Biochemist: Which surface does this nanobody cover on bacterial 30S ribosomal protein S23?

The target sequence is: MKTYKELDAWQFSMFLAKKIYEITKSFPTYEQYGLSLQMQRAAVSVPSNIAEGSGRNHKKEFVQFLYHSRGSLLELETQVELSKMLDYLDEENYLEVSSLIKRTHRIINGLIFSLKNSPTTNNQQRTTAEE

The starting binder is: DVQLVESGGGLVQPGGSLRLSCAASGFTDNKGAMGWFRQAPGKEREFIGAIFLSIGTPYYADSEQGRFTISRDNSKNTLYLQMNSLRPEDTAVYYCAKRGGDGYYLSSAEYYDYWGQGTLVTVSS

Predicted starting complex, target first:
């Protein structure tokens, strides 16, 4: 049985979360319990929901957790855009984080699509019995 | 066009070490992943581990016991597999593989578009 750590979505979202912690450390101190905290929580929520969903036996449950991950990712994207507008992010960090968010979003969408269109096997390696 | 060429296989005694190399060419971006698989006689292909090219941190299969290390030299576009404390059950053909884009499971061989021809590792006294 494959572990959630083998999922592209989990790996990229973990890397994204680490990057968010790194960049929010340089935000103004008055954001410590504001935007910085909100971004950190949104970022952590993405891989957390992926891992929780992957532990479910049914594709439908996994997909529901992936929707929650995608929601948190879109929340984070909004917060990153706001951070750029507030001049909390330099161009290099903004472009890097935005690229990671877009790539993670694409990966989560692909996983959702795959799960909705795959044969009825849980997260285990499937057989090709359906035609 | 992506090409992968493995080298470094051979005969080694139990407890020995080998370093496999995978010279890669034919791509210009940091998309996808590169990894190592192996296939012992009469067994299914087994995932060893891989690196996402954009991240650089290797991931190893849960069955891996910490004897193998994957690394990449970006300047030479070469992926390495350092194998230590080799055992007879490590005897297999070792394959380097590359995924051209993002997939769903890093360990799923079906998502790897490019494969080397393999290099044989034999662990025997």

Structural biologist: A mostly helical patch, taking in target E6, D8, F12 and F15 near the N-terminus and R103, I107 and L111 further along. Numbering is sequential along each chain, with no antibody scheme. All structures and binding outcomes here are computational estimates, and none has been measured.

Biochemist: Give me a call on the first step, G103L with S107W: keep, cut, or indifferent?

Structural biologist: Cut; predicted binding worsens greatly. Binder G103 hydrogen-bonds through its backbone to target D8, and binder S107 bonds to target E6. The variant cannot be placed reliably. Crowding is plausible, but neither mutation can be blamed alone.

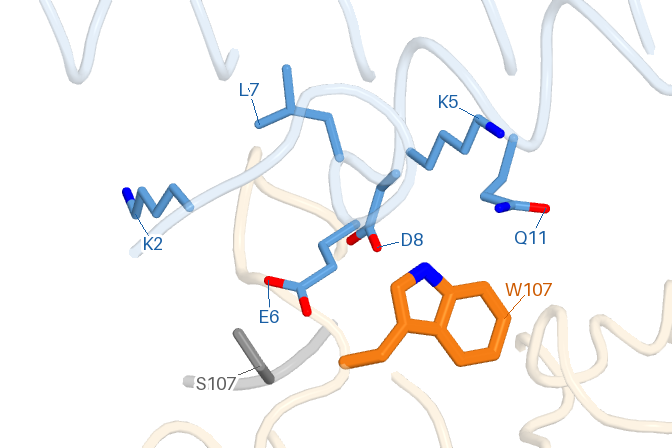
S107W near target E6 and D8, with the old side chain gray, the new one orange and target residues blue. Throughout, dashed lines are the polar contacts of just the one model drawn; a bond that most other predictions lack is treated as absent in the text.

Biochemist: Is Y104V worse at binding than the running best, still our starting design?

Structural biologist: No, it's predicted to be better, and carries forward. Valine keeps the backbone bond with target D8 while giving up tyrosine's packing against target L111 and S114. Binder Y59 now meets target Q11, and binder L106 gains a backbone bond to D8, so the smaller residue may help the loop settle.

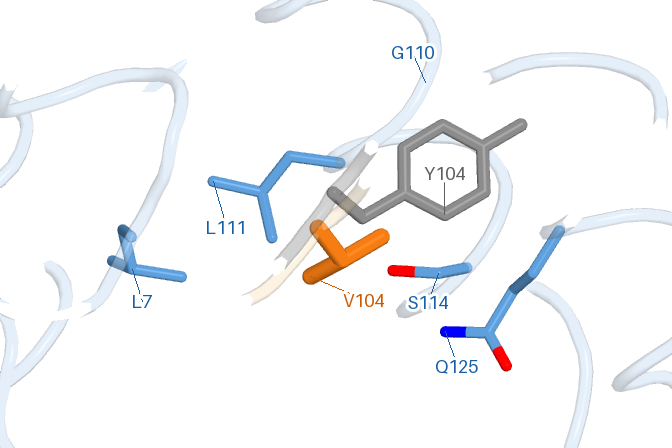
Y104V near target L7, L111 and S114.

Biochemist: Does Y59N bind the target more tightly than the running best?

Structural biologist: No, modelled binding is essentially unchanged, so tyrosine stays. This CDR2 position loses target K5 and E6 but still touches Q11, suggesting the ring's extra reach adds little.

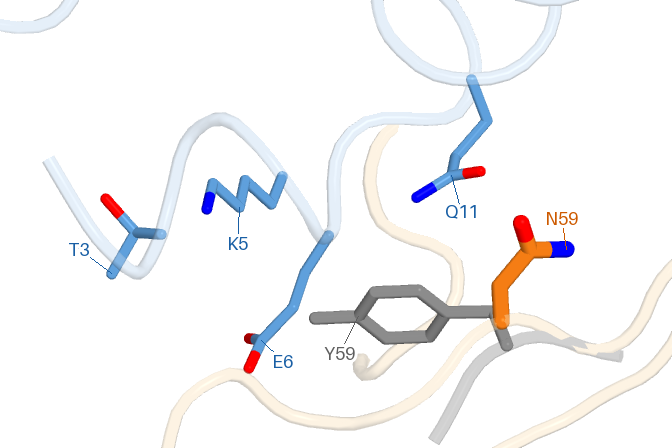
Y59N beside target K5, E6 and Q11.

Biochemist: Your call on K31E: keep, cut, or indifferent?

Structural biologist: Indifferent; computed binding is flat, and lysine remains. Either CDR1 residue only grazes target R103, probably too lightly for the charge reversal to matter.

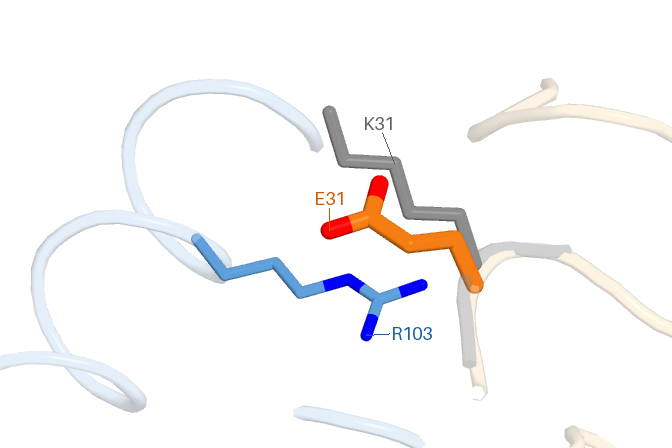
K31E with target R103.

Biochemist: Is Y105N worse than the running best?

Structural biologist: Yes, far worse in the prediction, so it's dropped. The CDR3 tyrosine lies against target K2, E6 and L7. Asparagine probably cannot replace that broad surface, though its own contacts are too uncertain to describe.

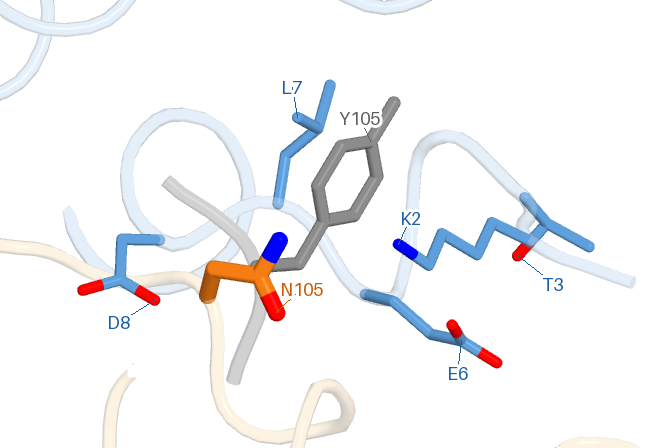
Y105N overlaid on the earlier design's pose, near target K2, E6 and L7.

Biochemist: Does R99S bind more tightly?

Structural biologist: No; predicted binding is much weaker, so arginine stays. Serine loses this CDR3 residue's salt bridge to target D8, and the binder shifts. The bridge from binder D102 to target R103 also goes, as does binder L106's backbone bond to D8. Arginine seems to anchor the loop.

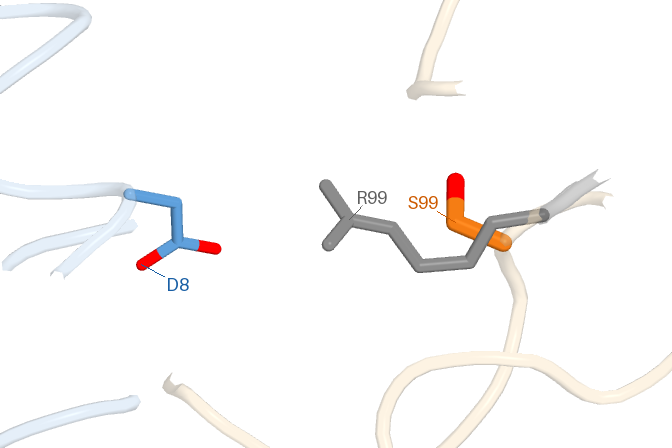
R99S with target D8.

Biochemist: Keep, cut, or indifferent on S107N?

Structural biologist: Cut; modelled binding worsens. Serine and asparagine both touch and hydrogen-bond to target E6, so the contacts don't explain the loss.

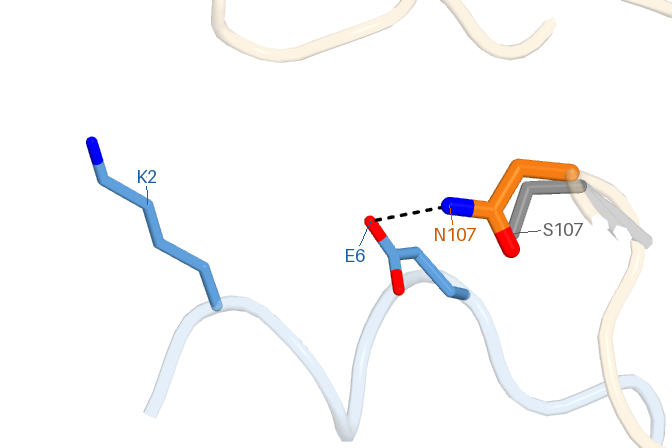
S107N beside target K2 and E6.

Biochemist: Is G32H with F52Y worse than the running best?

Structural biologist: No, it's computed to be better, and both carry forward. In CDR2, tyrosine preserves phenylalanine's packing against target D8, Q11 and F12 and adds a hydrogen bond to D8. In CDR1, histidine only brushes target R103, as glycine does. The binder shifts, its K31 gaining a backbone bond to R103 and its L106 losing the one to D8. Neither mutation earns the credit alone.

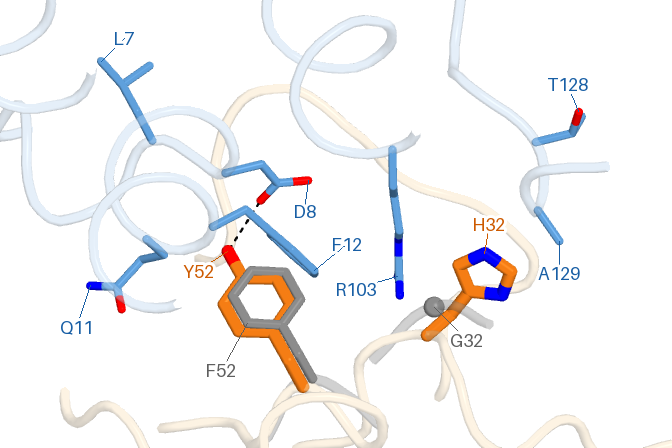
F52Y and G32H with target D8, Q11, F12 and R103.

Biochemist: Does Y52P with Y111R tighten binding?

Structural biologist: No, predicted binding hardly changes, and neither is adopted. Proline retains only target F12, while binder position 111 has no lasting contact either way. Binder I55 and L106 pick up target Q11, perhaps compensating. In this pairing, the tyrosine's hydrogen bond looks dispensable.

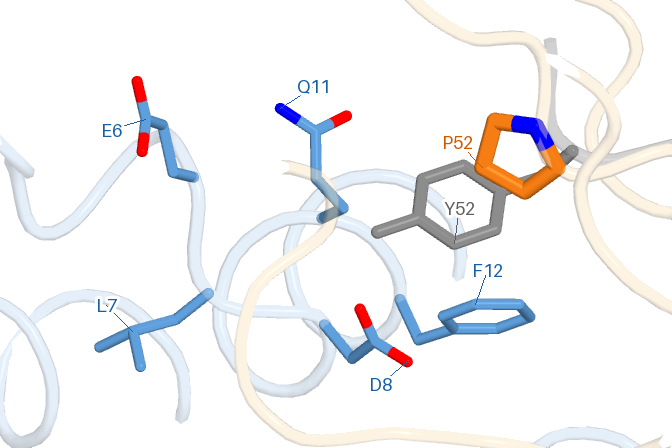
Y52P near target D8, Q11 and F12.

Biochemist: What's your call on L106I?

Structural biologist: Keep; predicted binding improves, giving a new running best. The backbone bond with target E6 persists, and isoleucine adds packing against that residue. Branching closer to the backbone may fit this stretch of CDR3 better.

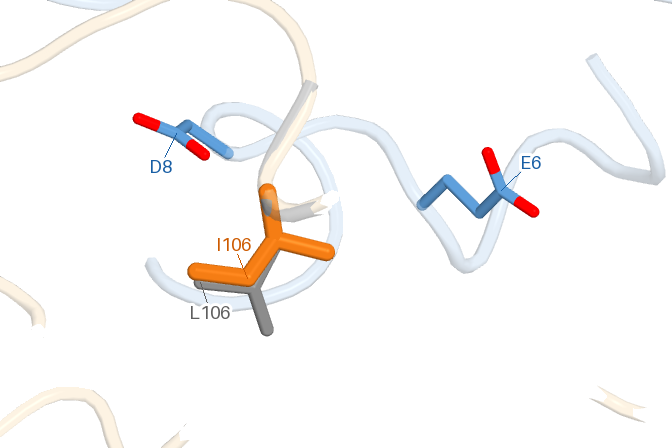
L106I beside target E6 and D8.

Biochemist: Is A109E worse at binding?

Structural biologist: No, they're comparable in the model, so alanine stays. Neither residue at this CDR3 position engages the target consistently, which leaves the new charge without a steady partner.

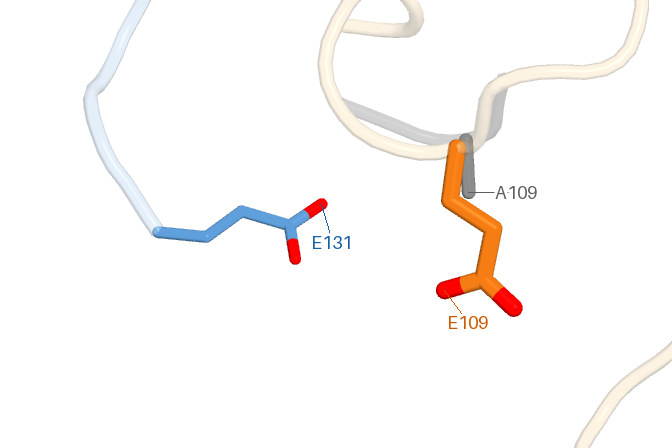
A109E with target E131.

Biochemist: Does S54G bind more tightly than the running best?

Structural biologist: No, expected binding is essentially unchanged, and serine remains. Glycine forfeits CDR2's hydrogen bond to target R103. New packing, binder Y52 against target F15 and binder S107 against target E6, may offset that.

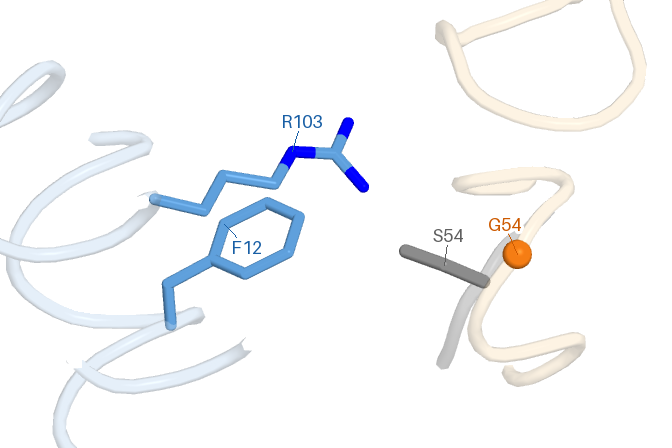
S54G near target F12 and R103.

Biochemist: And D102I: keep, cut, or indifferent?

Structural biologist: Cut; computed binding worsens. The CDR3 aspartate forms a salt bridge with target R103, despite sitting near the like-charged target D8. Isoleucine keeps the contact with target I107 and adds R106, but loses the bridge, and binder G103 loses its bond to D8. A new bond from binder H32 to R103 apparently doesn't compensate.

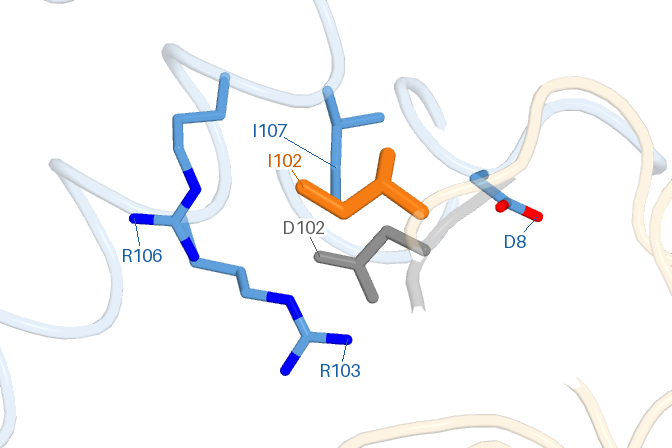
D102I among target D8, R103, R106 and I107.

Biochemist: Is D102F worse than the running best?

Structural biologist: Yes, it's predicted to be worse, so aspartate stays. Phenylalanine touches target R103, R106, I107 and E130, with a backbone bond to target R126. But the binder shifts, and its V104 loses a contact with target L111 that the running best has. Both replacements suggest the salt bridge outweighs extra packing.

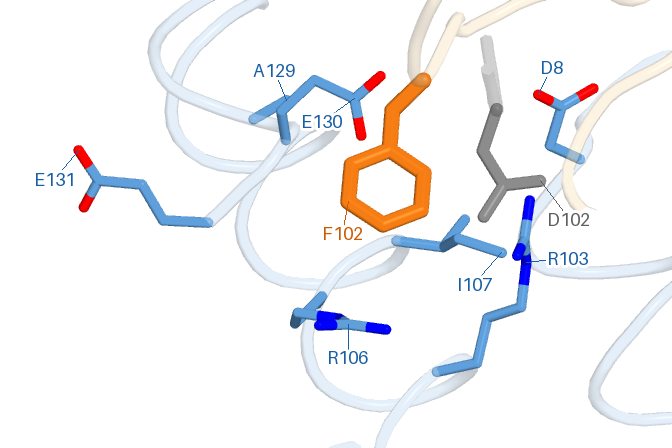
D102F among target R103, R106, I107 and E130.

Biochemist: Does I55Y bind more tightly?

Structural biologist: No, modelled binding is about level, so isoleucine stays. Both residues cover target F12 and F15. Tyrosine also reaches target L100, and binder Y52 meets F15, but isoleucine seems sufficient for this hydrophobic patch.

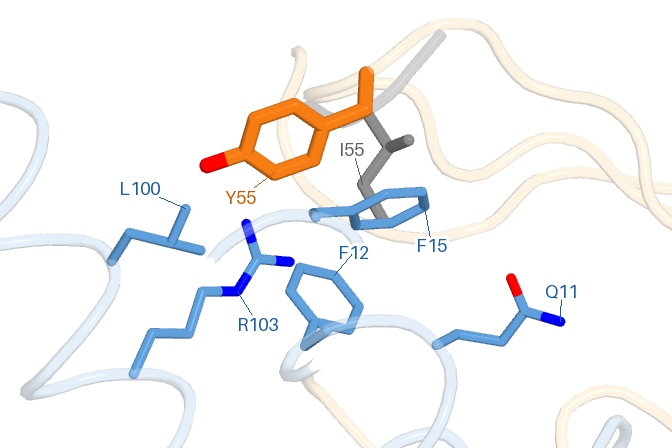
I55Y near target F12, F15 and L100.

Biochemist: Give me a call on Y59N, this time in the current running best.

Structural biologist: Indifferent; predicted binding is flat again, and tyrosine stays. Packing against target K5 and E6 gives way to a hydrogen bond with K5's backbone, while binder D62 comes near the like-charged E6. These effects may cancel.

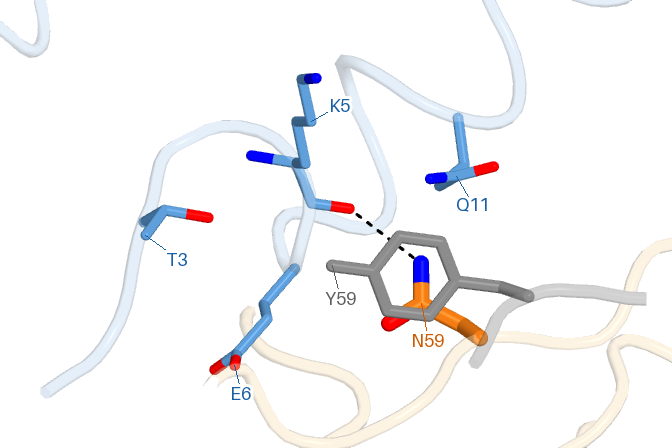
Y59N beside target T3, K5, E6 and Q11.

Biochemist: Which design ranks highest overall?

Structural biologist: The one carrying G32H, F52Y, Y104V and L106I. It is predicted to bind far better than the start, with a confidently modelled interface.

Its sequence is: DVQLVESGGGLVQPGGSLRLSCAASGFTDNKHAMGWFRQAPGKEREFIGAIYLSIGTPYYADSEQGRFTISRDNSKNTLYLQMNSLRPEDTAVYYCAKRGGDGVYISSAEYYDYWGQGTLVTVSS

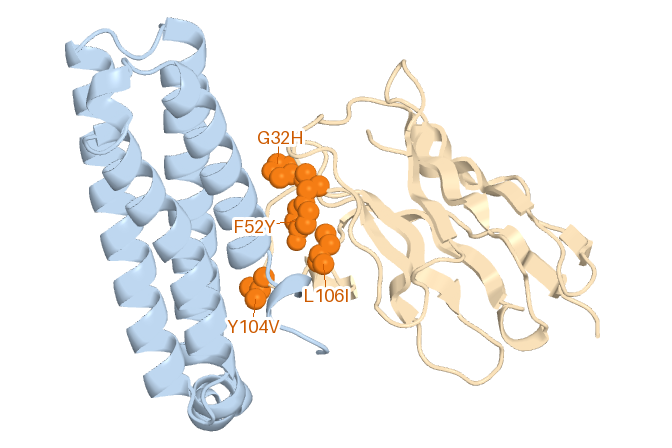
The whole final complex, with the target pale blue, the binder pale orange and side chains that differ from the start as orange spheres.

Biochemist: So what does this target want from a binder?

Structural biologist: The predictions favor a CDR3 whose backbone bonds to target E6 and D8, held by two salt bridges: binder R99 to target D8, and binder D102 to target R103. Within that loop they favor tyrosine at 105, the beta-branched valine at 104 and isoleucine at 106, and a small serine at 107.

In CDR2, they favor a hydrophobic or aromatic residue at 55 against target F12 and F15. Binder Y52 is favored together with CDR1's H32, while binder positions 31, 54, 59 and 109 tolerate the substitutions tried. The predictions argue against giving up either salt bridge, even for more packing at 102, against swapping the ring at 105 for a small polar group, and against adding bulk at binder 103 and 107 together.